Engineer: The target is an acyl carrier protein from Streptomycetaceae: MHVPPKEKLIEELREFYASELEYPVDVVTADSEFEAELGVDSLHQITLLGWALERYGFSDVIDGLRAPEYATVTAVADLVLSLAEDR

The starting antibody Fv, with heavy (HC) and light (LC) chains each numbered sequentially, is: VH: QVQLVQSGAEVKKPGSSVKVSCKASGYTVSSYRMHWVRQAPGQGLEWIGWIFLRFGEIEYNEKFKGKATITADESTNTAYMELSSLRSEDTAVYYCARMSIKSDNSYWGQGTLVTVSS VL: DIQMTQSPSTLSASVGDRVTITCRSSQSNSILTLNAINEWYQQKPGKAPKLLIYKASSLGSGVPARFSGSGSGTEFTLTISSLQPDDFATYYCFQRYYRPATFGQGTKVEVK

The predicted pose of the binder on its target:
């Protein structure tokens, strides 16, 4: 899966999370906190993180990640870019 | 009050098609996924797919790709599922449902019996 | 596709009995066990399914407290602590984490 530049990646991830959470896209900003602001508990956060990583071809990396470390769209985008950089 | 009201029962011949409607009230159909589920006589529930009109997204169970076509019309607040090339094995009750990930509730249509016989 | 296998397929019980139904996922990957979203539905003849349990253990709206869900990973349990006449029905587990979403084959709870 191709990983776009960060600005476009954030836009794609905002749409992904808005779709999965059934929010309007403008409710899900790059820095919206999944739990505190969007009401997404830790089980849903790790589920959505797993799906987000699968969209960009990183299906085997979720084991050892902890959802609280990736609590915003920006944090998820940075993870995806880091994984893309590592090969 | 969220309600889903489906079109009435249909009797169809093999090889024909049928389009089942699901009219939503109490919410905007484009704002949530609309799922379709079938139940053949005496059988369990089987997931067909969903449409999320707000994002232009549709997902099908692979078993039903080419058999079912899911659409929705925002202007009438109605979702549709069309079944093509009907066979006797397609005889079932078909449900539409809003099964929101954010909700402690699900909303189901009353079901539409589609009977395929010669 | 992920198989959701319910046990038992049919259960005969009396009013007041404790009823336990299990649902087992065919997938056993550790991340999938953490992320499995399991729901339980009740269906009576001629009626649409009704949500009982979501997120494995949370009660659906208006669901009596005698219903409970538990489990994680690949095995989930629906329990009715004291069966009532209204509880004779067919019960389905459902998952929608793995694609495609799948129902269990159903468990019919019938009068003994």
């Amino acid at each position: 899966m191709h990983v776009p530049p960060k600005e476009k990646l954030i836009e794609e991830l905002r749409e992904f999370y808005a779709s999965e959470l059934e929010y309007p896209v403008d409710v899900v900003t790059a820095d919206s906190e999944f739990e505190a602001e969007l009401g997404v508990d830790s089980l849903h956060q790790i589920t959505l993180l797993g799906w987000a990583l699968e969209r960009y071809g990183f299906s085997d990396v979720i084991d050892g990640l902890r959802a609280p470390e990736y609590a915003t769209v920006t944090a998820v985008a940075d993870l995806v870019l880091s994984l893309a950089e590592d090969r | 009050q969220v309600q889903l009201v489906q079109s009435g029962a249909e009797v169809k011949k093999p090889g024909s098609s049928v389009k089942v409607s699901c009219k939503a009230s109490g919410y905007t159909v484009s704002s949530y996924r609309m799922h379709w589920v079938r139940q053949a006589p005496g059988q369990g529930l089987e997931w067909i797919g969903w449409i999320f009109l707000r994002f232009g997204e549709i997902e099908y169970n692979e078993k039903f790709k080419g058999k079912a076509t899911i659409t929705a019309d925002e202007s009438t607040n109605t979702a549709y599922m069309e079944l093509s090339s009907l066979r006797s094995e397609d005889t079932a009750v078909y449900y539409c449902a809003r099964m929101s990930i954010k909700s402690d509730n699900s909303y189901w249509g009353q079901g539409t019996l589609v009977t395929v016989s010669s | 596709d992920i198989q959701m296998t319910q046990s038992p397929s049919t259960l005969s019980a009396s009013v007041g009995d404790r009823v336990t139904i299990t649902c087992r996922s065919s997938q056993s990957n550790s991340i999938l066990t953490l992320n499995a979203i399991n729901e339980w539905y009740q269906q009576k003849p001629g009626k649409a399914p009704k949500l009982l349990i979501y997120k494995a253990s949370s009660l659906g709206s208006g669901v009596p407290a005698r219903f409970s869900g538990s489990g994680s990973g690949t095995e989930f349990t629906l329990t009715i602590s004291s069966l009532q006449p209204d509880d004779f029905a067919t019960y389905y587990c459902f998952q929608r984490y793995y694609r495609p979403a799948t129902f269990g084959q159903g468990t019919k709870v019938e009068v003994k």

Analyst: Every structure and binding outcome here comes from computation, not measurement.

Engineer: Take HC Y32H/N105E with LC I31L/S58N. HC Y32 rests against target E22 and LC I31 against target I62; the others make no lasting contact. Is the predicted association less stable?

Analyst: No, it is predicted to be more stable, so this becomes the baseline. HC H32 still meets target E22, while LC L31 only grazes target E54. The contacts don't explain the gain.

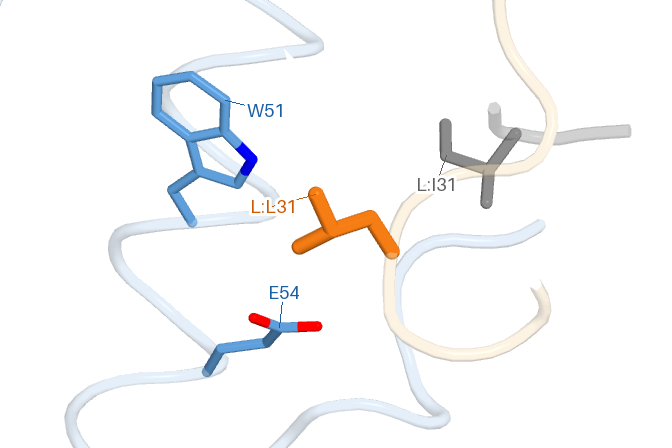
LC I31L near target W51 and E54, with the old binder overlaid on the new pose: old side chain gray, new orange, target residues blue. Each close-up shows one of several predicted models, with close polar atoms joined by dashes; the discussion ignores those that don't recur across predictions.

Engineer: Next is HC R33H with LC T33R/L34W/R96I. HC R33 hydrogen-bonds to target S19 and E22 and forms a salt bridge with E20. LC L34 meets target I46, LC R96 brushes target W51, and LC T33 is free. Favourable or unfavourable?

Analyst: Strongly unfavourable in the prediction, with no reliable pose. Histidine is shorter than arginine and mostly uncharged, so it may lose the salt bridge, though the LC changes could also contribute.

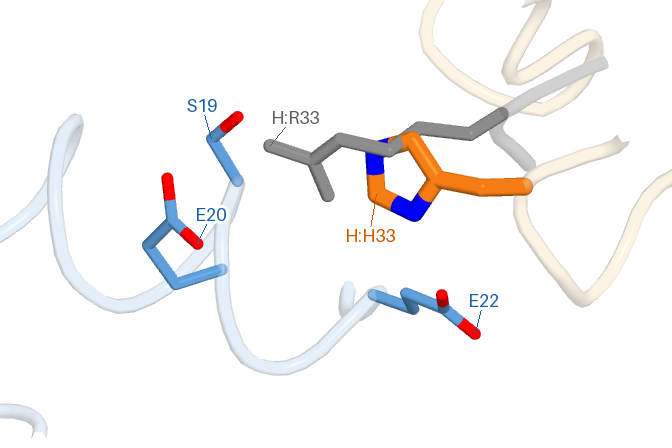
HC R33H beside target S19, E20 and E22.

Engineer: Does HC S100T with LC N35S/A56T bind more tightly than the baseline? Of these, only LC N35 has a steady contact, with target L43.

Analyst: No, predicted binding is weaker. HC T100 skims target E22, and LC S35 loses target L43. That lost packing might matter, but it isn't isolated.

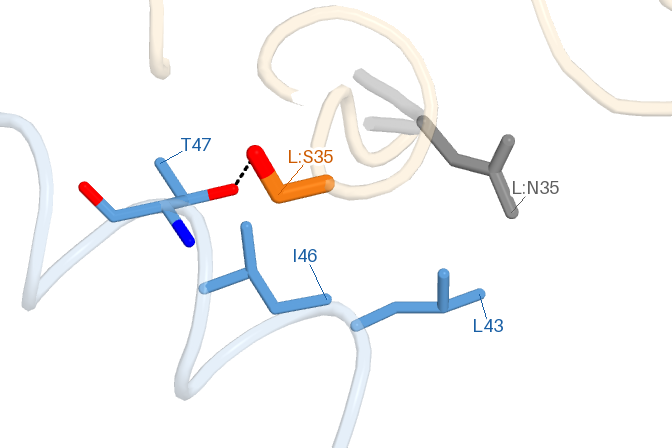
LC N35S near target L43, I46 and T47, with the old binder overlaid on the new pose.

Engineer: Does HC F55H/K102Y with LC K55L improve or spoil binding? HC F55 covers target A18, S19 and V25. HC K102 lies against target L21 and Y23, bonding to the L21 backbone, and LC K55 pairs with target D41.

Analyst: It is predicted to spoil it badly, leaving no dependable pose. Removing both lysines probably costs attraction to this acidic target, and histidine may suit the nonpolar patch less well.

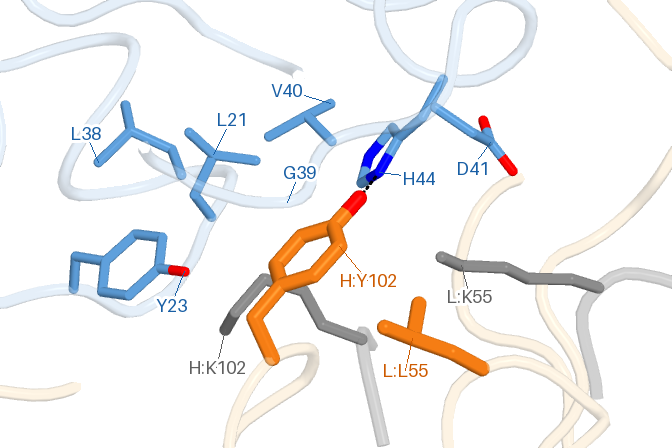
HC K102Y and LC K55L near target L21, Y23, D41 and H44.

Engineer: Does HC R33H/F55N with LC L32Y destabilise the complex? HC R33 holds target S19, E20 and E22, HC F55 covers target A18, S19 and V25, and LC L32 has no steady partner.

Analyst: Yes, the modelled complex is far less stable, and its pose is uncertain. Losing both the arginine's charge and the ring's packing is a plausible cause.

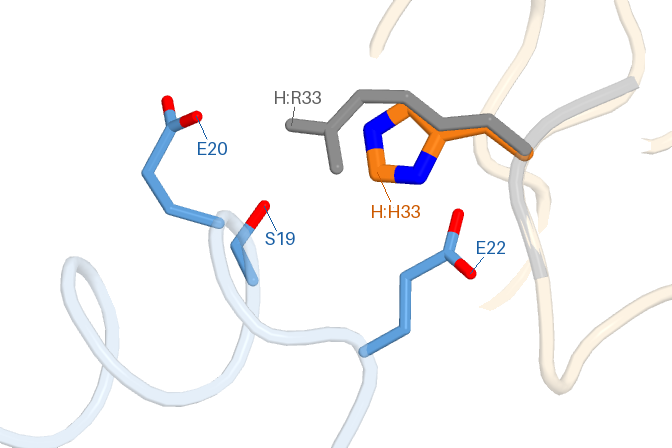
HC R33H by target S19, E20 and E22, overlaid on the earlier pose.

Engineer: How about HC F55Y/S100T/D104P, favourable or not? Only HC F55 is engaged, at target A18, S19 and V25.

Analyst: Favourable in the prediction, and it becomes the baseline. HC Y55 keeps its packing on target A18 and S19 and hydrogen-bonds to the backbone of Y23 and V25. HC R33 gains a salt bridge to target E22, and HC K102 trades target L21 for a hydrogen bond to Y23. The new bonds may help, as might shedding an acid or stiffening the loop with proline, though HC T100 and P104 make no steady contact.

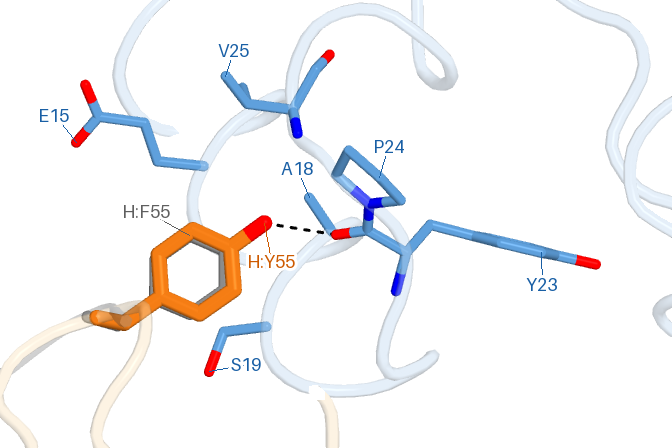
HC F55Y among target A18, S19, Y23 and V25.

Engineer: Is binding tighter with HC Y55F/K102S and LC N35S? HC Y55 has those backbone bonds, HC K102 contacts target Y23 and G39, and LC N35 grazes target L43.

Analyst: No, computed binding is much weaker, without a trustworthy pose. Serine lacks the lysine's reach and charge, which may matter, but the changes can't be separated.

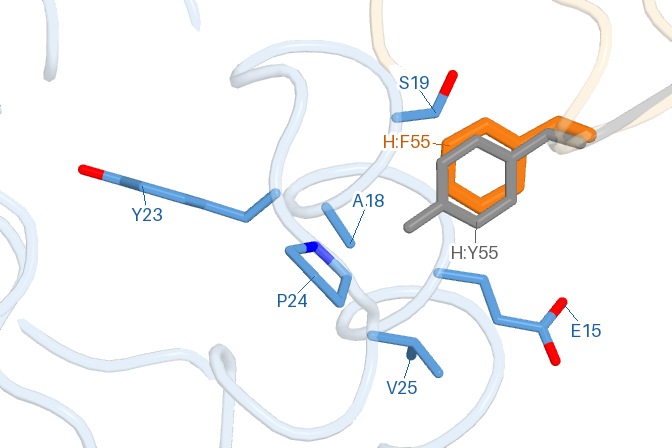
HC Y55F near target A18, S19, Y23 and V25, overlaid on the earlier pose.

Engineer: Does HC F52Y/Y55F with LC N35L help or harm? HC F52 sits against target S19 and E22, HC Y55 bonds to the target backbone, and LC N35 brushes target L43.

Analyst: The prediction shows severe harm and no settled pose. An added hydroxyl at HC 52 might be awkward to accommodate, but that is only an inference.

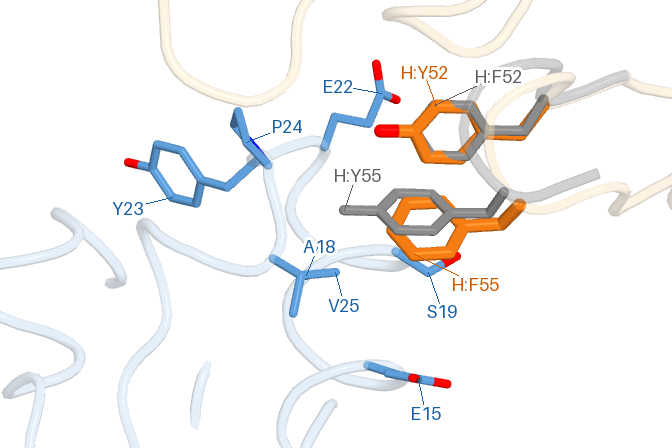
HC F52Y/Y55F near target S19, E22, Y23 and V25.

Engineer: Is the association less stable with HC Y55F and LC N35G/Y97L? Besides the contacts just described for HC Y55 and LC N35, LC Y97 leans on target T47.

Analyst: Yes, far less stable as modelled, with the pose unresolved. The smaller LC side chains may offer too little surface to the target helix carrying L43 and T47.

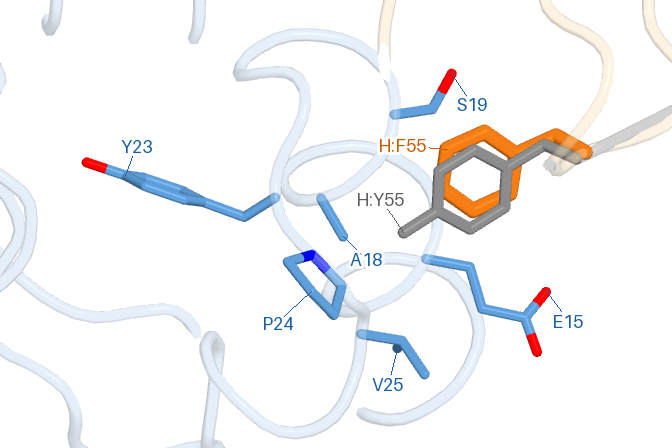
HC Y55F beside target A18, S19, Y23 and V25, overlaid on the earlier pose.

Engineer: Is HC R33S/R54F/Y55I/K102Q favourable? HC R33 pairs with target E20 and E22, HC R54 meets target P24, HC Y55 covers target A18 and S19, and HC K102 bonds to target Y23.

Analyst: It is predicted to be very unfavourable, and no convincing pose emerges. Stripping so much positive charge probably suits an acidic surface poorly.

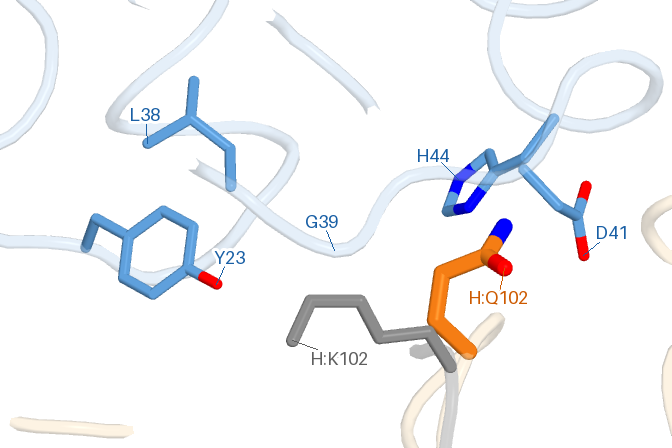
HC K102Q near target Y23, G39 and D41, overlaid on the earlier pose.

Engineer: Does HC Y55R/I101L with LC L34D bind more tightly? HC Y55 covers target A18 and S19, HC I101 touches target E22, and LC L34 skims target L43.

Analyst: No, expected binding is far weaker, and the placement is unreliable. Putting charges on nonpolar patches could be costly, since they must give up water.

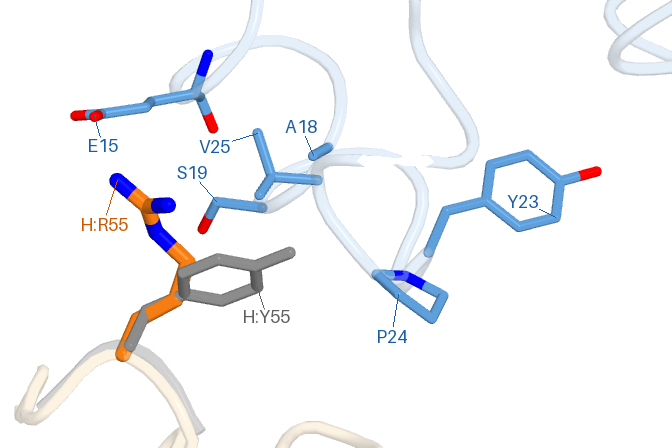
HC Y55R near target A18, S19 and V25, overlaid on the earlier pose.

Engineer: Does HC S31R/R54N/I101A improve or spoil things? HC S31 grazes target E22, HC I101 lies against it, and HC R54 rests on target P24.

Analyst: It greatly spoils predicted binding, again with no reliable pose. Shortening HC 54 and 101 may remove packing that the new arginine can't replace.

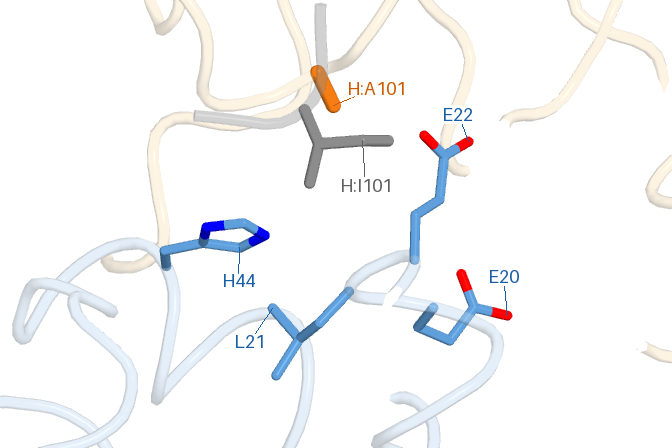
HC I101A near target E20, L21, E22 and H44, overlaid on the earlier pose.

Engineer: Does HC V29F/F52Y with LC L31I make the association less stable? HC V29 is free, HC F52 meets target S19 and E22, and in this baseline LC L31 meets target I62.

Analyst: Yes, much less stable by prediction. HC Y52 keeps the same partners, HC F29 finds none, and LC I31 loses target I62. Contacts also appear elsewhere, including a hydrogen bond from HC H32 to target E22, so the size of the drop is unexplained.

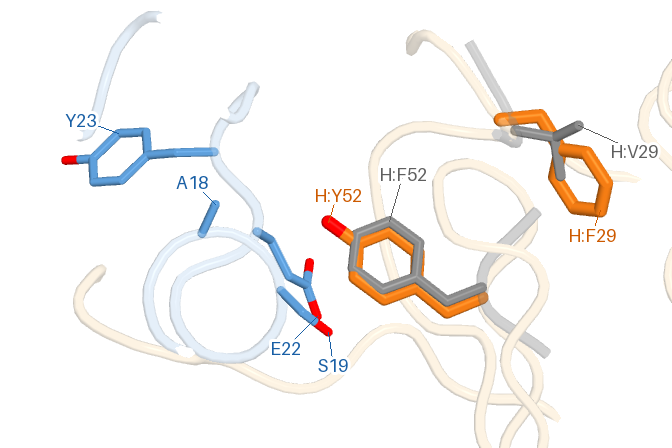
HC V29F/F52Y with target A18, S19, E22 and Y23.

Engineer: Is HC Y55F with LC N35S/P100R favourable or unfavourable? HC Y55 bonds to the backbone of target Y23 and V25, LC N35 grazes target L43, and LC P100 has no steady contact.

Analyst: The prediction is favourable, making this the baseline. HC F55 covers target A18, S19 and V25, LC S35 brushes target T47 and W51, and HC T100 now hydrogen-bonds to target E22. Salt bridges from HC R33 to target E22 and LC R99 to target E20 disappear. Evidently the tyrosine hydroxyl is dispensable, and serine is tolerable at LC 35. LC R100 has no steady partner; its charge may help from a distance, but that isn't isolated.

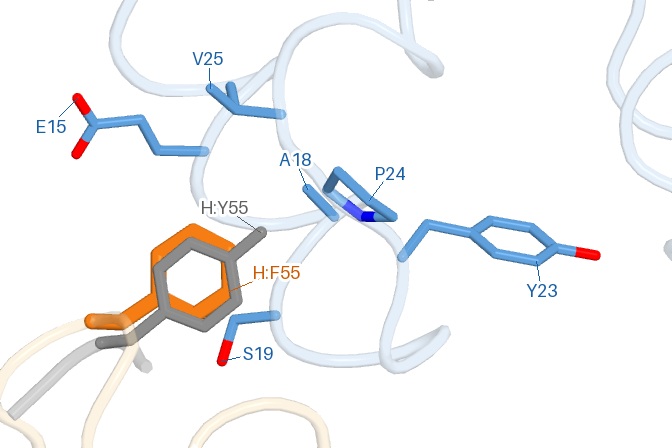
HC Y55F among target A18, S19, Y23 and V25.

Engineer: Is binding tighter with HC S31R/I101Y and LC S35G/I37L? HC S31 skims target E22, and HC I101 now meets target H44 and W51. LC S35 brushes target T47 and W51, and LC I37 meets target H44 and T47.

Analyst: No, predicted binding is far weaker. HC Y101 touches target H44 and E20, bonding to the latter's backbone, and LC L37 adds target W51. HC R31 and LC G35 make only glancing contact. Meanwhile, HC H32 loses target E22, and HC R33 loses its backbone bond there and its packing on E20. The bulkier residues may disturb that grip.

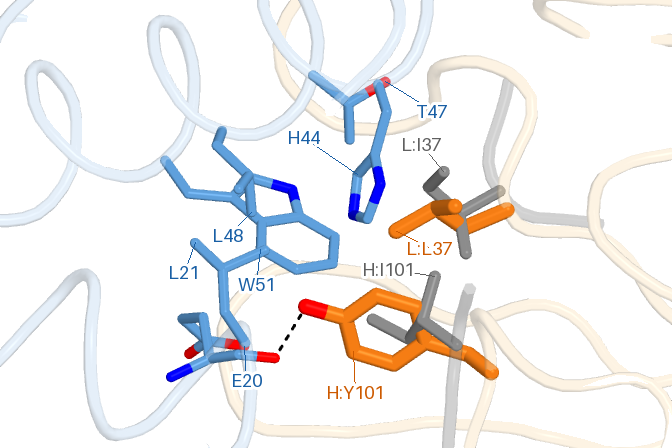
HC I101Y and LC I37L near target E20, H44, T47 and W51.

Engineer: Does HC I101V/K102V with LC S30L/S35N improve or spoil binding? HC I101 meets target H44 and W51, and HC K102 target Y23 and H44. LC S30 grazes target S59, and LC S35 target T47 and W51.

Analyst: Seemingly neither: predicted binding is about the same, and the baseline stays. The pose shifts, putting HC V101 on target L21 and E22 and HC V102 on Y23. LC L30 is free, and LC N35 still brushes target T47 and W51. A new backbone bond between HC S31 and target V25 may help offset lost contacts around E22, so the lysine isn't indispensable.

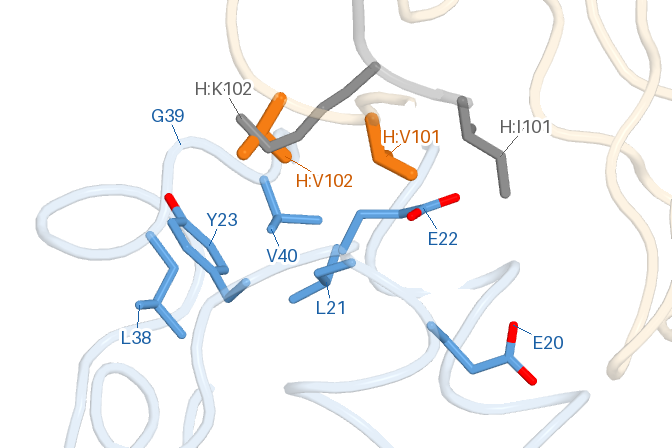
HC I101V/K102V near target L21, E22 and Y23.

Engineer: Which design is best overall, and what does this target want?

Analyst: The best carries HC Y32H/S100T/D104P/N105E and LC I31L/N35S/S58N/P100R. It is predicted to bind far better than the start, with a confident interface: VH: QVQLVQSGAEVKKPGSSVKVSCKASGYTVSSHRMHWVRQAPGQGLEWIGWIFLRFGEIEYNEKFKGKATITADESTNTAYMELSSLRSEDTAVYYCARMTIKSPESYWGQGTLVTVSS VL: DIQMTQSPSTLSASVGDRVTITCRSSQSNSLLTLSAINEWYQQKPGKAPKLLIYKASNLGSGVPARFSGSGSGTEFTLTISSLQPDDFATYYCFQRYYRRATFGQGTKVEVK

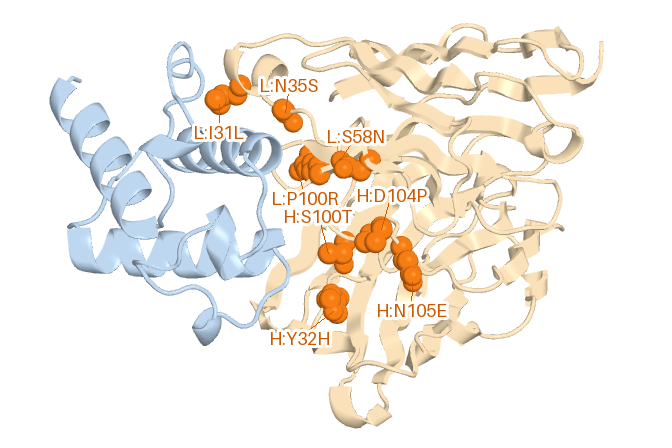
The final complex, with the target pale blue, the binder pale orange and side chains that differ from the start as orange spheres.

Analyst: The predictions favour a firm hold on target A18 to V25. That means arginine at HC 33 for target S19 and E20, phenylalanine at HC 52, and phenylalanine or tyrosine at HC 55. HC H32 and T100 meet target E22, HC R54 covers target P24, and HC E57 hydrogen-bonds to target S19.

On the neighbouring surface, they favour lysine at LC 55 for target D41 and nonpolar packing: HC I101 on target H44 and W51, LC I37 on target H44 and T47, LC L31 and L34 around target I62, and LC Y98 on target W51. HC 102 can reach target Y23 with lysine or, in a shifted pose, valine.

They argue against replacing HC R33, removing several positive charges together, putting nonaromatic residues or histidine at HC 55, and introducing HC S31R or F52Y. Those changes always come with others, so each warning is tentative.